Client: The target is a DUF3224 domain-containing protein from Actinokineospora.

Target sequence: MSEQATGTFDIDEWRPEESDEQHGTVIGRNTARKSYTGDLTGTSVVTMFTVQTPVAGSQSYVAVERITGTLHGRTGTFVLQHSATASPERQAMDITVVADSATGELAGLTGEMVITMVGDTHHFTIDYKFD

Starting binder: MSFSEIYLIFALDLAARILKKMESDDYEEKYKAVIEKLRERYGDDDFFDPDPEELKRFFKRNKKAFDSLFKYVEEKK

Predicted structure:
């Protein structure tokens, strides 16, 4: 009974707030702003911690992202939580709606997002439902 | 395979680190430094090995994010 929404996004702003380099790793606290187009139209603020390891291509981040917008005609806000790891052979990304975070017409929203590149454009797919 | 969304986050994070150490406010020097670092971190990976033109397209496609980064890092100096 899941619904599916698709579209694109851009990162409009990136702010490296603070960073800490010790023992060959860099932990950064960063803020980003995104804009969404398509079945989800709106903007978001991402608050994240990034980790760069001494091994090339081995990195991770965790984040929370508050989206303000309209999803298939329903207007409100919701929060996504991100956990992502990349290495040359493995990429794992888990982006889910934080339970009970949605407001307005989106109240009760649950689901997950997948992000891909199609050509030069960042695409998202959200599989969602309302509890 | 080309750049994915996850590498955009990591490229911005890496670029921020480079830009914080630079004394020049010259846009061309910043651009070259960021591109060179991206090539250093990603260029010899057999699975993910973008050529120089792909790196330029990547930067152009995400120019808004990188411009914001360049400006913000300079303002904090």
């Amino acid at each position: 009974m899941s619904e599916q929404a698709t579209g694109t996004f851009d990162i409009d702003e990136w702010r490296p707030e603070e960073s800490d380099e010790q023992h060959g790793t860099v932990i950064g606290r960063n803020t980003a702003r995104k804009s969404y187009t398509g079945d989800l139209t709106g903007t978001s603020v991402v608050t994240m911690f990034t980790v760069q390891t001494p091994v090339a291509g081995s990195q991770s981040y965790v984040a929370v992202e508050r989206i303000t917008g309209t999803l298939h005609g329903r207007t409100g806000t919701f929060v996504l939580q991100h956990s992502a790891t990349a290495s040359p052979e493995r990429q794992a990304m888990d982006i889910t709606v934080v339970a009970d975070s949605a407001t307005g017409e989106l109240a009760g929203l649950t689901g997950e997002m997948v992000i891909t590149m199609v050509g030069d454009t960042h695409h998202f797919t959200i599989d969602y439902k309302f509890d | 395979m080309s750049f994915s969304e996850i590498y955009l986050i990591f490229a911005l994070d890496l670029a921020a680190r480079i830009l914080k150490k630079m004394e020049s406010d010259d846009y061309e020097e910043k651009y070259k430094a960021v591109i060179e670092k991206l090539r250093e971190r990603y260029g010899d990976d057999d699975f993910f090995d973008p050529d120089p033109e792909e790196l330029k397209r990547f930067f152009k496609r995400n120019k808004k994010a990188f411009d914001s980064l360049f400006k913000y890092v300079e303002e904090k100096k």

Consultant: Every structure and effect discussed here is predicted, and none rests on binding measurements.

Client: The binder's Leu12, in helix 1, rests against the target's Trp14. Does the Leu12→Val mutant gain or lose affinity?

Consultant: It is predicted to lose a great deal. Valine still reaches Trp14, but the binder's Tyr7 loses its hydrogen bond to the target's Gln91. The shorter, branched side chain may seat the helix differently. The starting design remains our template.

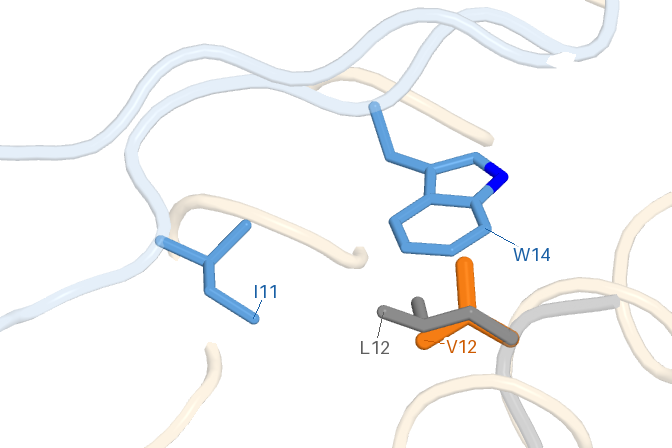
Leu12→Val beside the target's Ile11 and Trp14, with the old side chain gray, the new one orange and target residues blue. In every panel, a dashed line is a polar contact in that particular model; the text follows the consensus of the predictions, so the two can differ.

Client: The binder's Leu14 lies against the target's Gln52. After Leu14→Tyr, is binding more or less avid?

Consultant: More avid, the predictions suggest, so this becomes the template. Tyrosine only grazes Gln52, while the binder's Phe10 and Arg41 gain hydrogen bonds to the target's Gln59, and Asp46 gains a backbone one to its Pro88. Any benefit is probably indirect.

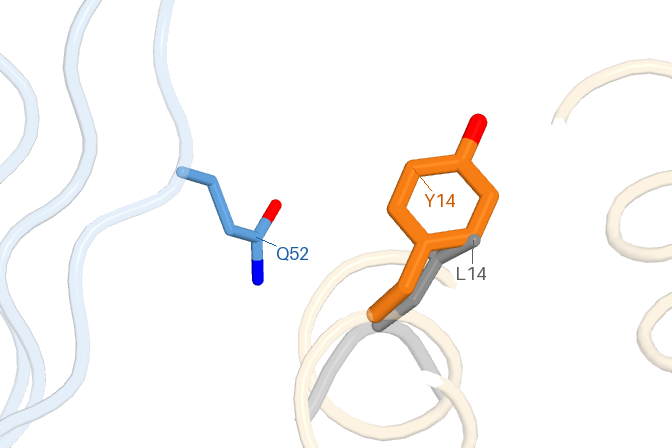
Leu14→Tyr with the target's Gln52.

Client: The binder's Glu5 touches the target's Phe9 and Ile115 and forms a salt bridge with Lys34. Its loop residue Phe47 meets the target's Glu89, Arg90 and Gln91. Would Glu5→Tyr + Phe47→Asn leave binding unaffected?

Consultant: No, predicted binding rises, and both substitutions join the template. Tyr5 nestles among the target's Phe9, Ile11, Met93, Ile115 and His122, while Asn47 makes no lasting contact. A ring plausibly suits that largely hydrophobic patch better than a charge, though neither substitution can be credited separately.

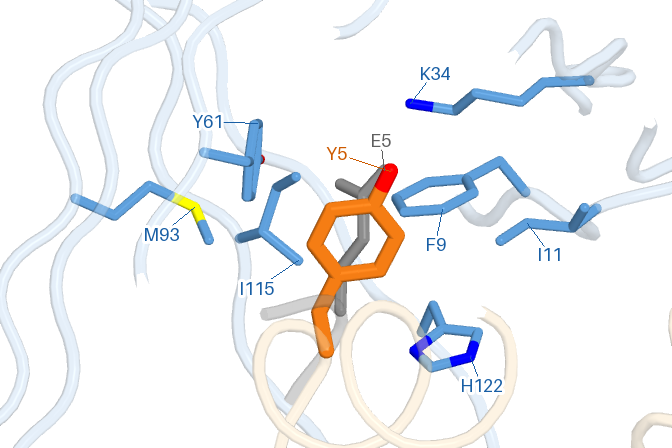
Glu5→Tyr among the target's Phe9, Ile11, Lys34, Met93, Ile115 and His122.

Client: The binder's Leu8 sits against the target's Ile11 and His122. Is it improved by Leu8→Ile?

Consultant: It appears not; predicted binding worsens. Isoleucine keeps His122, but both it and the binder's Tyr5 lose Ile11. Branching nearer the backbone seems to fit less well.

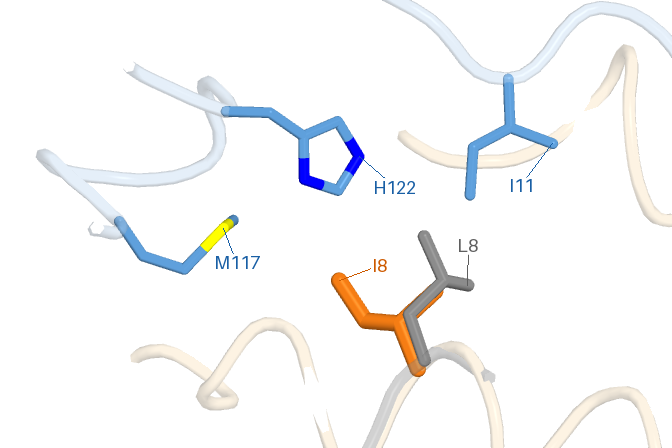
Leu8→Ile with the target's Ile11, Met117 and His122.

Client: The binder's Phe10 spans the target's Gln59, Ser60, Tyr61 and Ala86. Would Phe10→Leu strengthen binding?

Consultant: No, it is expected to weaken it. Leucine retains only Gln59, presumably because it cannot cover the strand surface as a broad ring does.

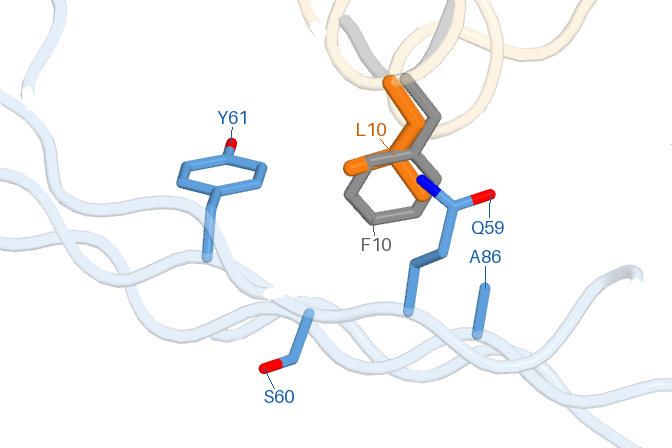
Phe10→Leu with the target's Gln59, Ser60, Tyr61 and Ala86.

Client: The binder's Tyr14 brushes the target's Gln52, and Leu69 in helix 3 leans on the target's Trp14 and Pro16. What is Tyr14→Glu + Leu69→Phe likely to do to binding?

Consultant: Likely diminish it sharply. The modelled binder has no reliable placement, so its contacts cannot tell us which substitution is responsible, or why.

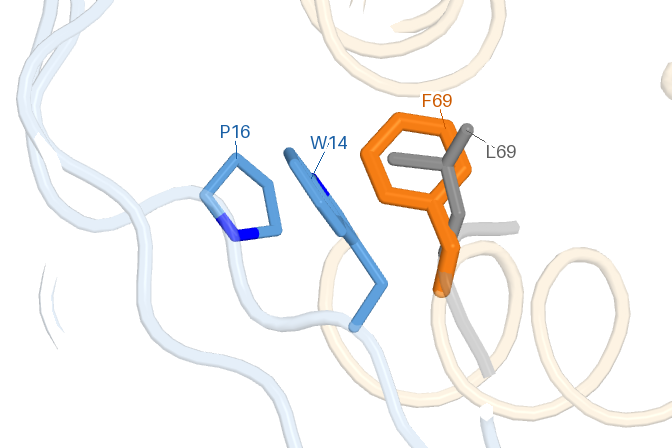
Leu69→Phe with the target's Trp14 and Pro16.

Client: The binder's Ser68 touches the target's Glu13 and hydrogen-bonds to the backbone of Trp14. Does Ser68→Leu gain or lose affinity?

Consultant: It loses heavily in the predictions. Leucine still touches Glu13 but cannot replace the hydroxyl's bond, and the binder's Leu69 comes away from Trp14. Serine probably pins helix 3 to this strand.

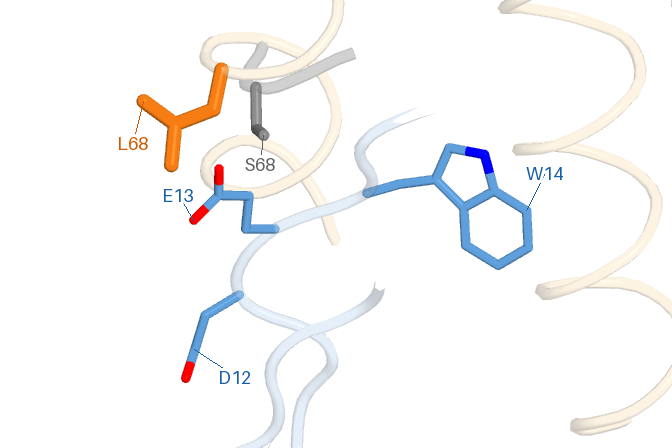
Ser68→Leu with the target's Asp12, Glu13 and Trp14.

Client: Back to the binder's Leu12, against the target's Trp14. Is binding more or less avid after Leu12→Met?

Consultant: Less avid, as modelled, though the drop is not severe. Methionine keeps Trp14, but the binder's Tyr5 and Ile6 lose the target's Ile11 and Gln91, respectively. Hydrophobicity alone seems insufficient without leucine's shape.

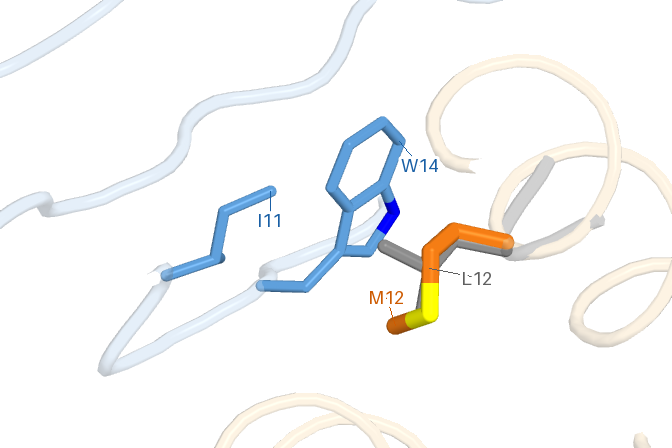
Leu12→Met with the target's Ile11 and Trp14.

Client: The binder's Ala65 touches the target's Ile11, close to where Leu12 meets Trp14. Would Leu12→Val + Ala65→Gln leave binding unaffected?

Consultant: No, predicted binding drops steeply. Both new residues keep those partners, but the binder's Leu8 loses the target's Ile11 and His122. Valine alone was already costly on an earlier template, so glutamine's share is unclear.

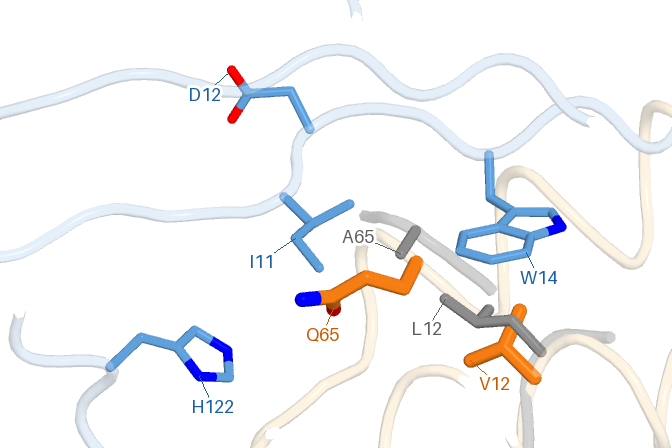
Leu12→Val + Ala65→Gln with the target's Ile11, Asp12, Trp14 and His122.

Client: Is the binder improved by Leu8→Phe, where leucine meets the target's Ile11 and His122?

Consultant: It appears not; computed binding is much worse. The ring keeps both partners, but the binder's Tyr5 loses Ile11, and its Asp13 loses some of its hold on the target's Gln52. The extra bulk may displace helix 1.

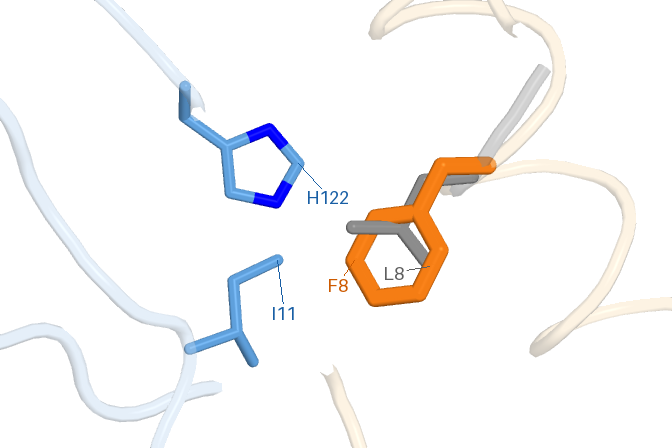
Leu8→Phe with the target's Ile11 and His122.

Client: If the binder carried Leu12→Gln, at the position facing the target's Trp14, would binding get stronger?

Consultant: No, it is predicted to weaken greatly. Glutamine still touches Trp14, and the binder's Asn62 even gains a hydrogen bond to the target's His122, so the contacts don't explain it. Burying a polar amide against the indole may be costly.

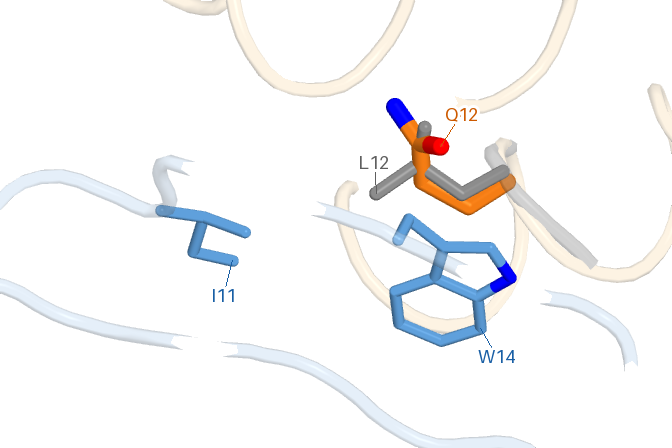
Leu12→Gln with the target's Ile11 and Trp14.

Client: The binder's Ser2, in a loop, just skims the target's Met117 and Gly119. What is Ser2→Asn likely to do?

Consultant: Likely nothing to predicted binding. Asparagine finds no stable partner, and serine probably contributed little. The template keeps Ser2.

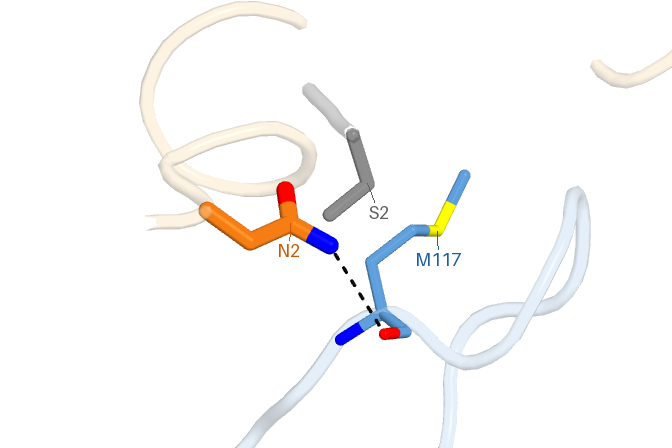
Ser2→Asn near the target's Met117, with the old binder laid onto the new pose.

Client: Does Leu12→Asn, again opposite the target's Trp14, gain or lose affinity?

Consultant: The predicted loss is large. Trp14 stays in contact, but the binder's Arg17 and the backbone of its Asp13 lose hydrogen bonds to the target's Gln52. Asparagine approximates leucine's outline, but it is polar and favors helices less, either of which could matter.

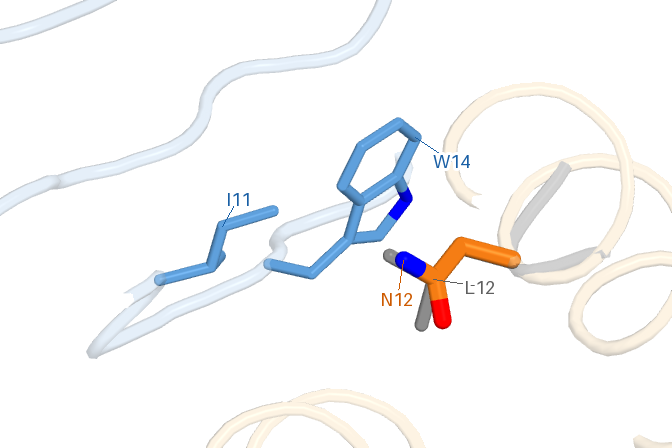
Leu12→Asn with the target's Ile11 and Trp14.

Client: After Leu8→Arg, replacing the binder's leucine beside the target's Ile11 and His122, is binding more or less avid?

Consultant: Far less avid, by prediction. Arginine leaves both to touch the target's Met117 and form a salt bridge with Asp120. The binder's Tyr5 also loses Ile11, and Lys64 its salt bridge to the target's Asp12. The new charge pair apparently cannot repay the lost packing.

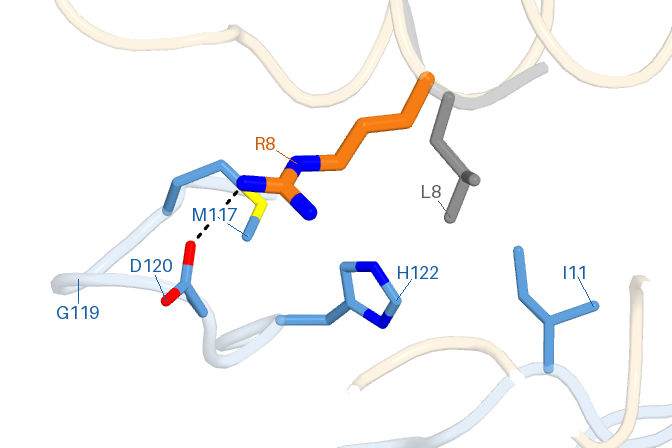
Leu8→Arg with the target's Ile11, Met117, Asp120 and His122.

Client: Would Ser68→Gly leave binding unaffected, given that the binder's serine contacts the target's Glu13 and the Trp14 backbone?

Consultant: No, predicted binding drops, though less than with leucine. Glycine holds neither contact, and the binder's Leu69 again loses Trp14. Both replacements lack the hydroxyl, which suggests its hydrogen bond matters.

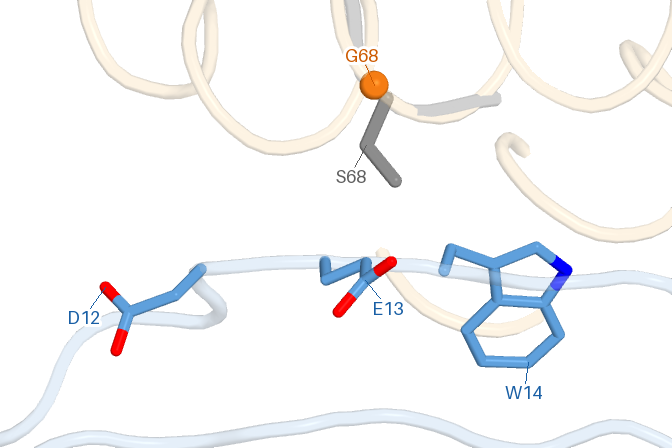
Ser68→Gly with the target's Asp12, Glu13 and Trp14.

Client: The binder's Ile6 lies against the target's Ala84, Gln91 and Met93. Is it improved by Ile6→Leu?

Consultant: It appears so in the predictions, and this mutant becomes the template. Leucine keeps Gln91 and Met93 and trades Ala84 for Tyr61. Branching farther out may let it reach that ring, outweighing the binder's Tyr5 losing the target's Ile11.

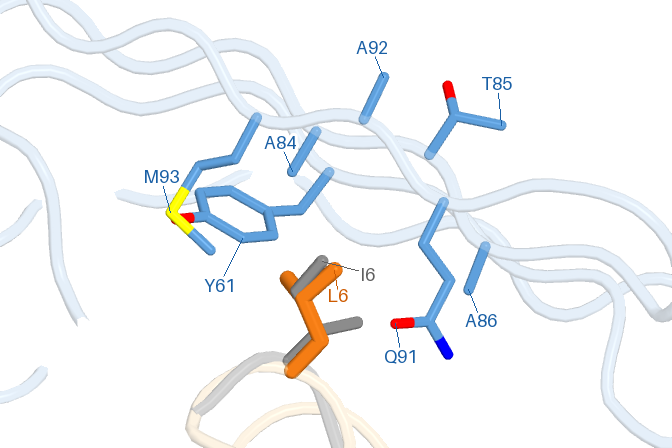
Ile6→Leu with the target's Tyr61, Ala84, Gln91 and Met93.

Client: The binder's Asp13 hydrogen-bonds to the target's Thr50 and Gln52, and its Leu8 meets the target's Ile11 and His122. Would Leu8→Met + Asp13→Thr strengthen binding?

Consultant: No, it is expected to weaken it greatly. Methionine keeps leucine's partners. Threonine touches the target's Trp14 and Thr50 and still bonds to Gln52, but the Thr50 hydrogen bond and the backbone bond to Gln52 disappear. That thinner network may hurt, though methionine could contribute too.

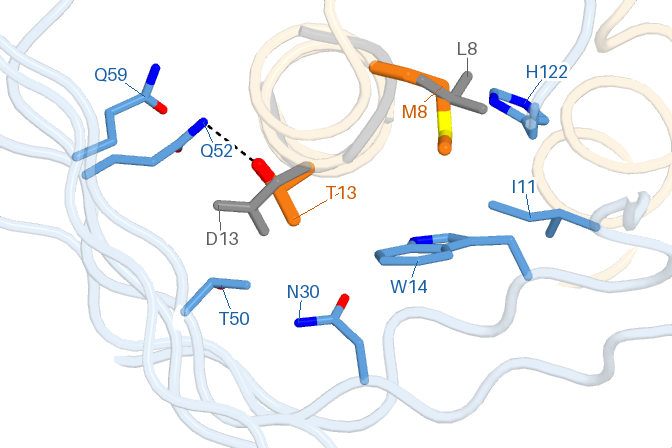
Leu8→Met + Asp13→Thr with the target's Ile11, Trp14, Thr50, Gln52 and His122.

Client: Which design comes out best overall?

Consultant: The one carrying Glu5→Tyr + Ile6→Leu + Leu14→Tyr + Phe47→Asn. It is predicted to bind far better than the start, with a confidently modelled interface.

Final binder: MSFSYLYLIFALDYAARILKKMESDDYEEKYKAVIEKLRERYGDDDNFDPDPEELKRFFKRNKKAFDSLFKYVEEKK

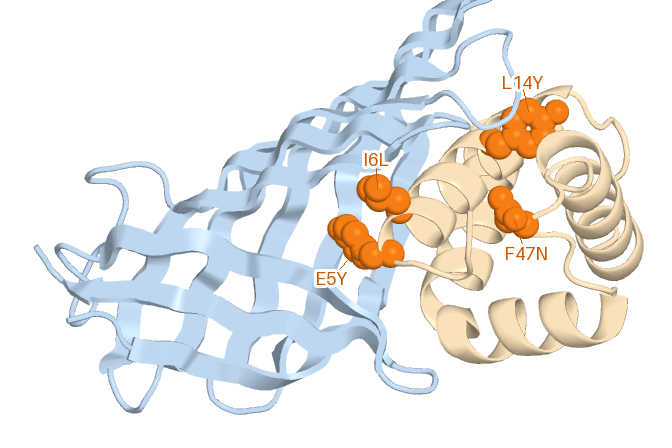
The whole final complex, with the target pale blue, the binder pale orange and the side chains that differ from the start as orange spheres.

Client: What does this target want from a binder?

Consultant: The predictions favor a closely fitted hydrophobic face on helix 1, laid across the target's strands. That means Leu6 against the target's Tyr61 and Met93, Leu8 against Ile11 and His122, a broad Phe10 over Gln59 to Tyr61, and Leu12 against Trp14. Tyr5 appears to suit the patch around the target's Phe9 and Ile115, although it arrived together with Asn47. The binder's Tyr14 is favored over leucine despite little direct contact.

They also favor keeping the polar anchors. On helix 3, the binder's small Ser68 bonds to the target's Trp14 backbone. On helix 1, Asp13 bonds to the target's Thr50 and Gln52, though it was only replaced as part of a pair.

They argue against shrinking the binder's Phe10, removing the Ser68 hydroxyl, or putting polar, bulkier or differently branched side chains in place of Leu8 and Leu12, where even conservative substitutions lower predicted binding.